Designing a minibinder for D,D-heptose 1,7-bisphosphate phosphatase

How can a small protein cover exposed hydrophobic side chains when charged groups, which are costly to remove from water, lie right beside them? This site on D,D-heptose 1,7-bisphosphate phosphatase from Bacteroidota poses that problem: across a loop and an adjoining helix, a phenylalanine and a leucine sit among lysines and glutamates.

Target sequence: MNKAIFLDRDGVLIDNSEHYYIWETEQLTLIDGVVENLQLLAREGFLLFIVSNQGGISRGLYTKDNILKLHDELIQTFKANHIEITEIAFCPHHPEVEKCFCRKPDSLMIEKLMAKYRISKPDSYFIGDSLSDMDAAEKAGIQGIQIAANQNMFPYLSFLNQ

Starting minibinder, 83 residues: GENEIDEKDQDLIREALRVLTGDPEIVRVLLRQLLKVPEKKGARKFLRALRKAYEKRDKELIAKLLDEFLRANGYVPISDYIQ

The predicted pose of the binder on its target:
């Protein structure tokens, strides 16, 4: 069984204070402390996952290819800092356009990753900035840590002292 | 009603999903979500066709039938979840 940290993308890893929708590599600005915090989490033995709602795709605001390109750049940025992101999951659906089983606060994306990578629920956490993240974590049976959007998450990592 | 899914129907759907994915945890999650679909428009027609497709282990037809049921209820196709 592996332990894991599941992370929202926007407001947790990528600064979204100036842009609600982030789909271009020019918009990729890491929040203060993200590199150091992910390095710390990796050193503590956690697998790292990103779990994001990207409903702009179904609303026609950007494409799946835009998001895949951005995520490749994000992965390469972390890799250059010796951080491995095990997998990125995203939901391209928006409830104004279509119904789905995957969009947070539903837990399907998390549960698929937990099954695929044999994740231990009691040793795993979801770090996010919204109630939909906390609800998704609860439904998946893992602990949720709600942080303030666009802030350094380090003050919220006290669970590491256990 | 004509849109009711009983225990035997749930077993059929579970077994059909196992043909598509083979991962028991994904099957469990997908079945749970399918049972939460409101109204379940067209459930009786879907279940009759699904039983025939499952008896033949026709993976392609099973996926097509699940997609048609989901679309009739305003949901995205099953392939978005099993890939």
């Amino acid at each position: 069984m592996n332990k894991a940290i599941f992370l929202d993308r926007d407001g947790v890893l990528i600064d979204n204070s100036e842009h609600y929708y982030i789909w271009e590599t020019e918009q990729l600005t890491l929040i203060d402390g993200v590199v150091e915090n992910l390095q710390l989490l990796a050193r503590e033995g956690f697998l790292l996952f990103i779990v994001s709602n990207q409903g702009g795709i179904s609303r026609g605001l950007y494409t799946k290819d835009n998001i895949l390109k951005l995520h490749d750049e994000l992965i390469q940025t972390f890799k250059a800092n010796h951080i491995e992101i095990t997998e990125i999951a995203f939901c391209p659906h928006h409830p104004e356009v279509e119904k789905c089983f995957c969009r947070k606060p539903d837990s399907l994306m998390i549960e698929k990753l937990m099954a695929k990578y044999r994740i231990s629920k009691p040793d795993s956490y979801f770090i996010g900035d919204s109630l939909s993240d906390m609800d998704a974590a609860e439904k998946a049976g893992i602990q949720g840590i709600q942080i303030a959007a666009n802030q350094n998450m380090f003050p919220y990592l006290s669970f590491l002292n256990q | 009603g004509e849109n009711e899914i009983d225990e035997k129907d749930q077993d059929l759907i579970r077994e059909a999903l196992r043909v598509l994915t083979g991962d028991p945890e994904i099957v469990r999650v997908l079945l749970r979500q399918l049972l939460k679909v409101p109204e379940k428009k067209g459930a009786r027609k879907f279940l009759r066709a699904l039983r025939k497709a499952y008896e033949k282990r026709d993976k392609e037809l099973i996926a097509k039938l699940l997609d048609e049921f989901l679309r009739a209820n305003g949901y995205v196709p099953i392939s978005d979840y099993i890939q």

All structures here are predicted, and every verdict on binding is computed from them rather than measured. Each step edits the reference, the best design so far, and is compared with it. Residues belong to the binder unless marked as the target's.

Step 1. Problem: How does D23H+Q33H, in a loop and helix 2 respectively, compare with the start? Solution: It outperforms the start in silico and becomes the reference. Q33 lies against target F101, whereas H33 meets target L108 and hydrogen-bonds to target E111. H23 makes no lasting contact, where D23 grazes target A115. Although V29, L30 and L34 lose some packing, a ring that can both pack and hydrogen-bond plausibly suits this mixed surface. The pairing leaves each edit's share unknown.

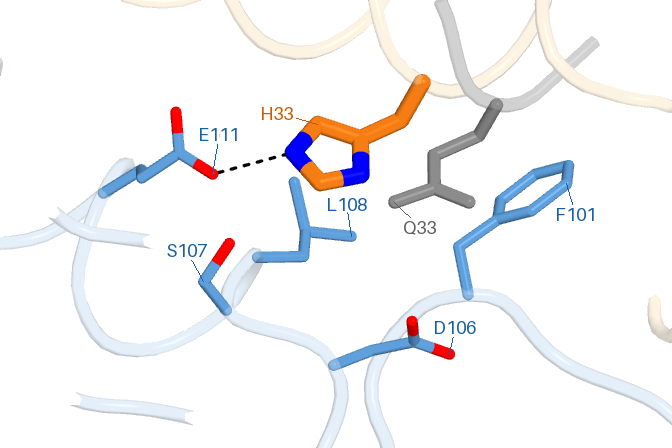
Q33H near target F101, L108 and E111, with the old side chain gray, the new one orange and target residues blue. Only one of the repeated predictions is pictured each time, with dashes for its possible hydrogen bonds; some don't hold up in repeat predictions, and the text doesn't count them.

Step 2. Problem: What follows from I26F+L30V, both in helix 2? Solution: Predicted binding is about unchanged, and the reference stays. The binder shifts, with F26 reaching target F101 and L108 where I26 rests on target K112, and V30 also meeting target F101. R28 gains a salt bridge to target E111, but H33 loses its hydrogen bond there and its contact with target L108. The gains and losses appear to cancel.

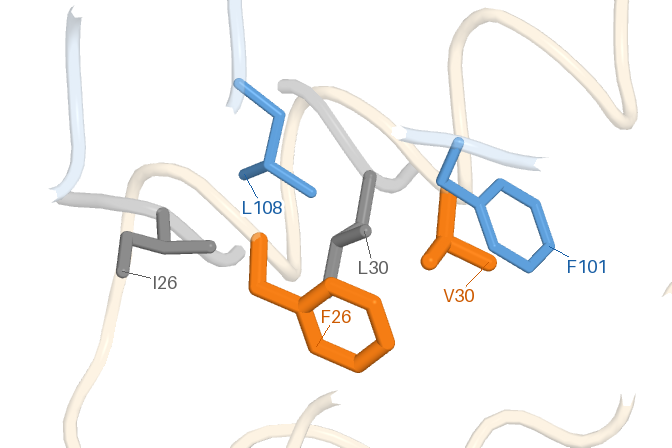
I26F+L30V beside target F101 and L108, with the old binder laid onto the new pose.

Step 3. Problem: How do the loop edits V37I+Y75V fare? Solution: The pair underperforms in silico and is dropped. Y75 spans target K99, C100 and F101, but the smaller valine reaches only the last. I37 merely brushes target F101 despite being larger than V37, and H33 loses its hydrogen bond. Reduced coverage of the target loop is a likely cost, though neither edit is tested alone.

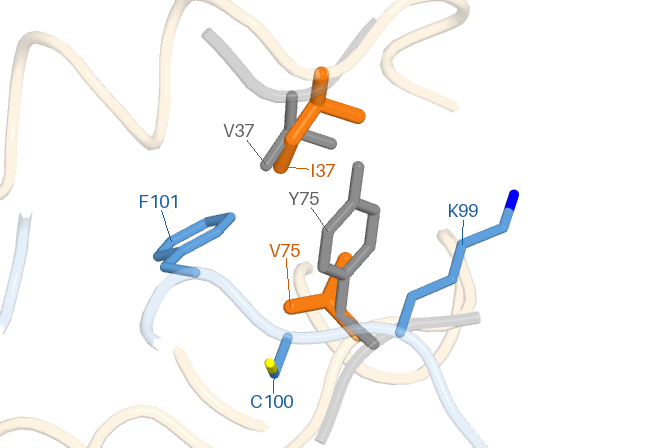
V37I+Y75V with target K99, C100 and F101.

Step 4. Problem: What does the loop edit V76A do? Solution: It is predicted to boost binding and is carried forward. Alanine gives up contact with target C100 while keeping target H93 and E98 and the backbone hydrogen bond to target K99. Nearby G74 gains its own backbone bond to that lysine, although Y81 loses one to the backbone of target F101. A smaller side chain may let the two main chains fit together more comfortably.

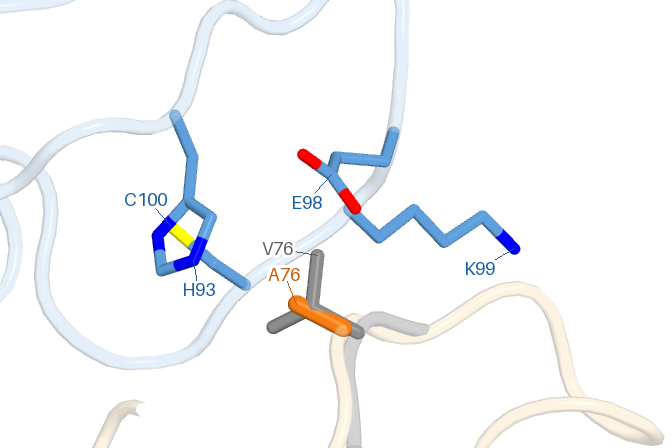
V76A with target H93, E98, K99 and C100.

Step 5. Problem: What happens when L30E+Y81E puts glutamates in helices 2 and 5? Solution: The change is predicted to diminish binding, so the reference holds. E30 forms a salt bridge with target K112, which L30 only skims. However, Y81 lies against target C100, F101, C102 and L108, and E81 retains only target C102. An exposed ion pair probably cannot repay the loss of so much aromatic packing.

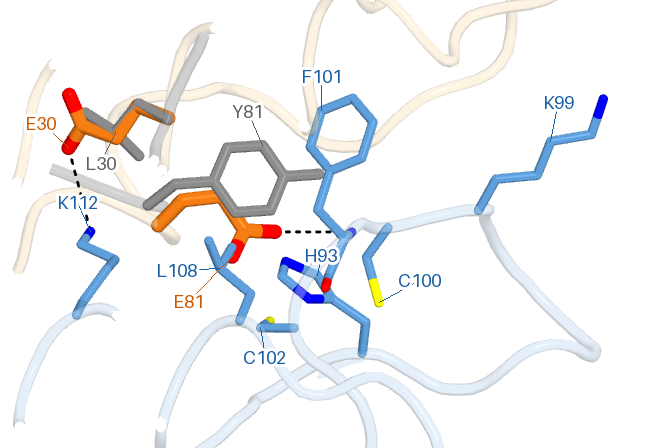
L30E+Y81E with target C100, F101, C102, L108 and K112.

Step 6. Problem: How does V37L, in the loop after helix 2, compare? Solution: This variant outperforms the reference in silico and replaces it. Both side chains touch target F101, but L34 now joins in as L70 withdraws. H23 also reaches target K116, and the N73 backbone hydrogen-bonds to target K99. Leucine branches farther from the backbone than valine or isoleucine, which may give a better fit against the ring.

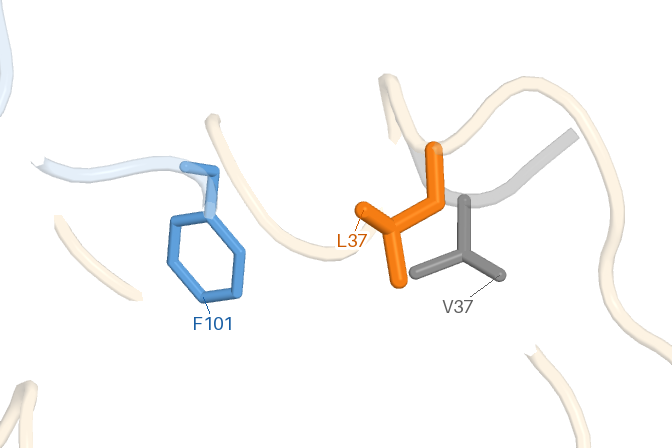
V37L beside target F101.

Step 7. Problem: What is the effect of V29I in helix 2? Solution: It underperforms in silico, and the reference keeps valine. Either residue rests against target E111. Elsewhere, L70 regains target F101, while E25 leaves target K116 and the N73 backbone bond disappears. The contact at position 29 itself does not explain the decline.

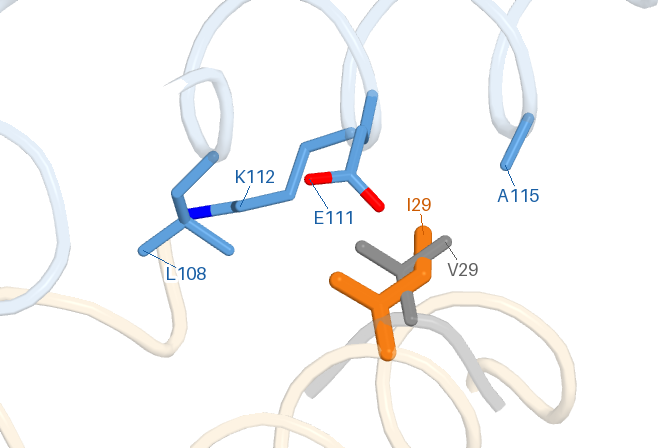
V29I with target L108, E111, K112 and A115.

Step 8. Problem: How does E25R+R32N, which alters the charges on helix 2, fare? Solution: Modelled binding stays about level, and neither edit is kept. N32 loses the salt bridge that R32 makes with target E111. Where E25 leans on target A115 and K116, R25 hydrogen-bonds to their backbones, but it also approaches the like charge of target R118. The new bonds may offset both the repulsion and the missing bridge.

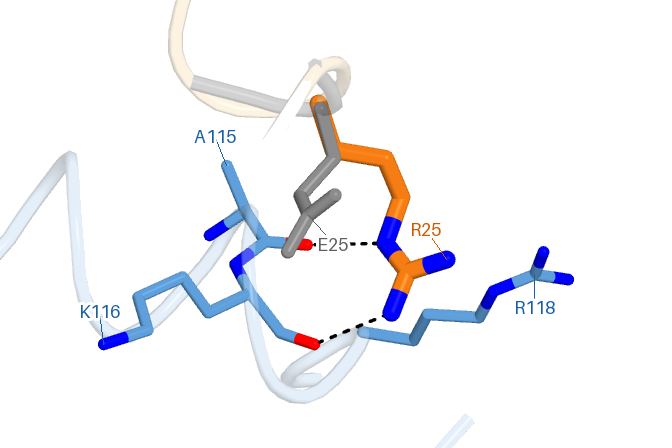
E25R with target A115, K116 and R118.

Step 9. Problem: What comes of E25A+L30P+A76V, spanning helix 2 and a loop? Solution: The combination is predicted to diminish binding sharply and is discarded. The binder moves, bringing A25 to target E111 and P30 to target F101, and the R32 salt bridge breaks. V76 keeps the backbone bond to target K99 but undoes the favorable edit of step 4. Proline lacks the amide hydrogen that a helix relies on, so distortion is a plausible further cost, though it is not isolated here.

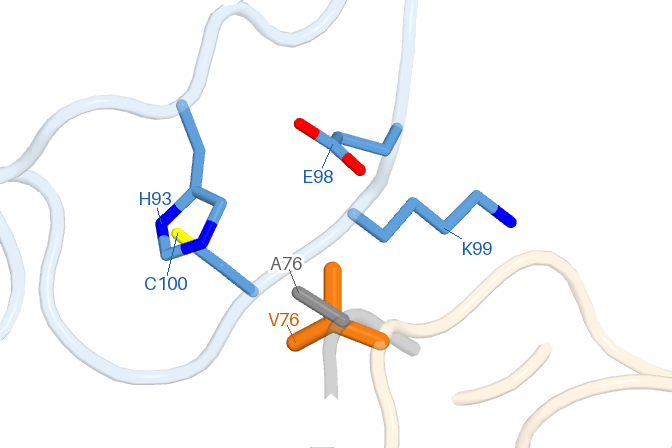
A76V with target H93, E98, K99 and C100.

Step 10. Problem: What does Y81R do in helix 5? Solution: It underperforms by a wide margin in silico, leaving the reference in place. Arginine keeps target C102 and hydrogen-bonds to the backbone of target F90, but abandons the tyrosine's contacts with target C100, F101, L108 and K112. This single edit supports the inference from step 5 that a broad aromatic ring suits this patch better than a flexible side chain of either charge.

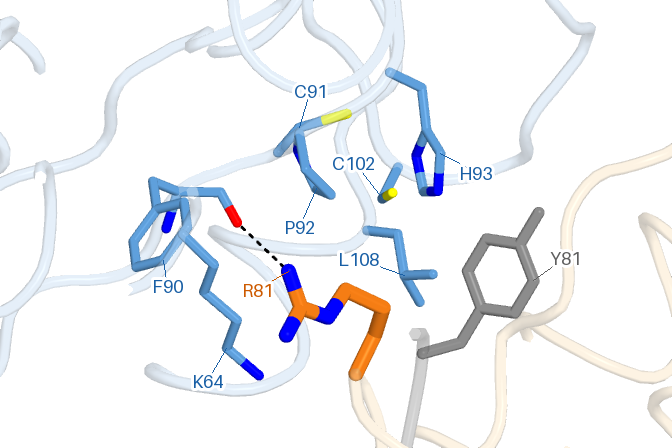
Y81R with target F90, H93, C102 and L108.

Step 11. Problem: How does H33M in helix 2 compare? Solution: The two designs roughly tie in silico, so histidine stays. Methionine preserves packing against target F101 and L108 but loses the hydrogen bond to target E111. Elsewhere, Y81 regains its bond to the backbone of target F101, while L34 and N73 lose contacts. The tie suggests that position 33 can do without a hydrogen bond if it fills this hydrophobic space.

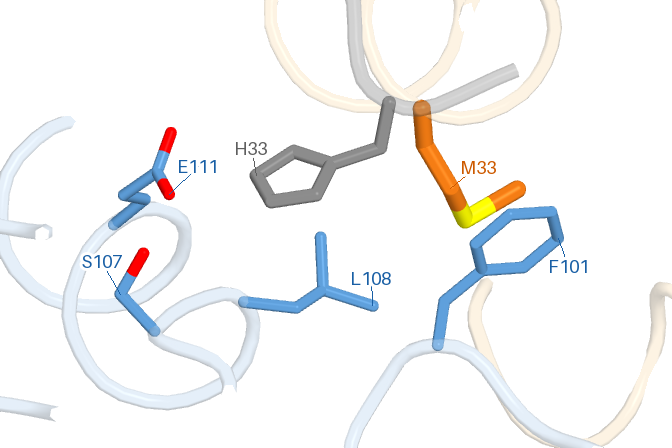
H33M with target F101, S107, L108 and E111.

Step 12. Problem: What results from V27A+V29I+H33F, all in helix 2? Solution: Together they are predicted to boost binding, and all enter the reference. F33 covers target F101 and L108 without histidine's hydrogen bond, I29 stays against target E111, and position 27 has no lasting target contact in either form. L70 and the Y81 hydrogen bond return to target F101. Phenylalanine plausibly suits its nonpolar neighbors, but cannot be given sole credit. Since V29I alone underperforms in silico, its cost is either outweighed or altered in this setting.

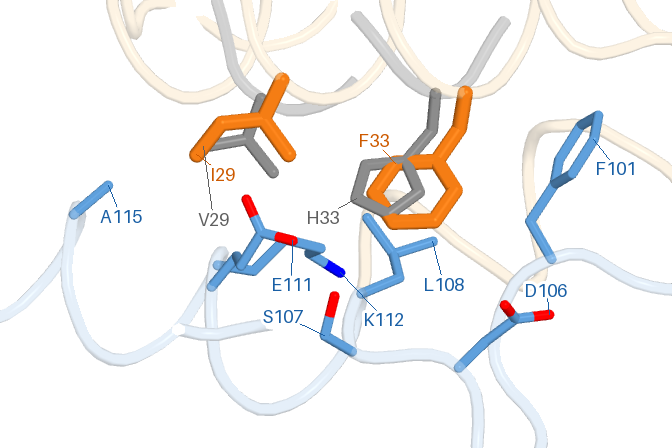
V29I+H33F with target F101, L108, E111 and K112.

Step 13. Problem: What happens when I26K+I29R adds positive charges to helix 2? Solution: Predicted binding falls steeply, and the reference keeps both isoleucines. I26 lightly touches the target helix, whereas K26 finds no stable partner. R29 trades the contact with target E111 for target L108 and K112, and L30 loses its hold on target L108. The charges gain no salt bridge and may be unwelcome near target K112 and K116.

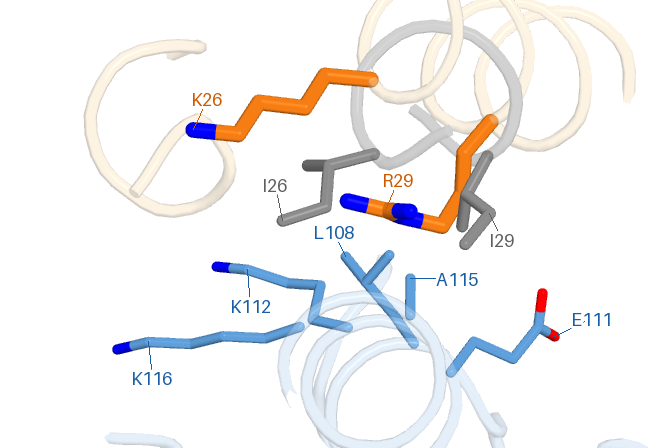
I26K+I29R with target L108, E111, K112, A115 and K116.

Step 14. Problem: How does L37K+L70F, in a loop and helix 4, fare? Solution: This pair underperforms in silico and is set aside. Both positions still touch target F101, but L34 no longer does, while I26 gains target K112 and F33 gains target E111. A charge beside the target's aromatic ring, or crowding by the larger F70, could be responsible; the contacts cannot distinguish them.

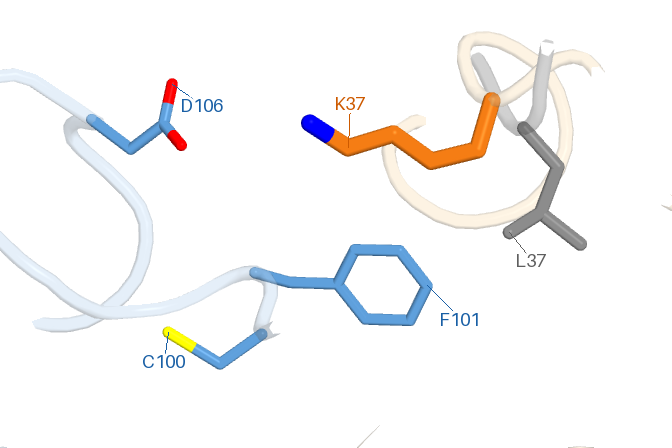
L37K with target C100, F101 and D106.

Step 15. Problem: What is the effect of L30W+R32H+Y75D, in helix 2 and a loop? Solution: It is predicted to diminish binding greatly, and the reference stands. W30 meets target K112 in place of target L108, H32 loses the salt bridge to target E111, and D75 gives up target C100 while keeping target K99 and F101. D80 also comes near the like charge of target E98. Poorer packing and poorer charge pairing probably both contribute.

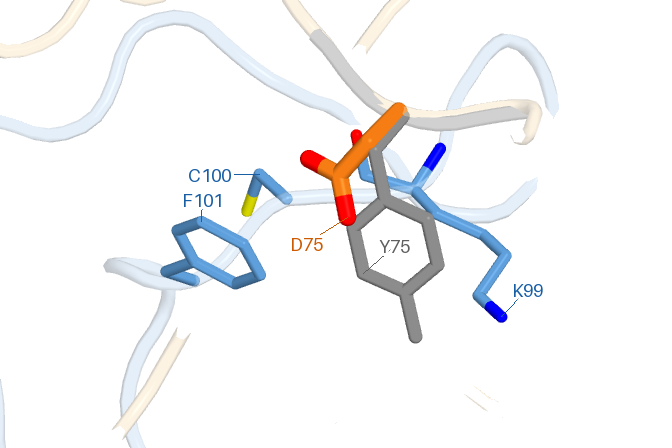
Y75D with target K99, C100 and F101.

The best design is that of step 12, which far outperforms the start in silico and has a confidently predicted interface. Relative to the start, it carries D23H+V27A+V29I+Q33F+V37L+V76A.

Final sequence: GENEIDEKDQDLIREALRVLTGHPEIARILLRFLLKLPEKKGARKFLRALRKAYEKRDKELIAKLLDEFLRANGYAPISDYIQ

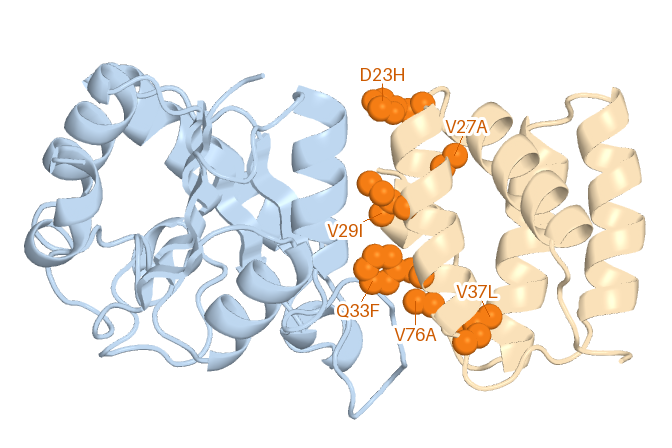
The whole final complex, with the target pale blue, the binder pale orange and side chains that differ from the start as orange spheres.

The predictions favor a binder that surrounds target F101 and L108 with hydrophobic side chains. F33 bridges the two, L30 covers target L108, and L34, L37 and L70 gather around target F101. Leucine is the preferred choice at 37, while position 33 accommodates histidine, methionine or phenylalanine. Along the target loop, the models favor tyrosine at 81 and, on less direct evidence, at 75, with a small alanine at 76 whose backbone pairs with target K99. At the polar edges, R32 pairs with target E111 and D80 hydrogen-bonds to target H93, although the salt bridge appears replaceable.

The predictions argue most clearly against exchanging Y81 for a charged residue. From combined edits, they also disfavor small or acidic residues at 75, proline within helix 2, and positive charges at 26, 29 or 37.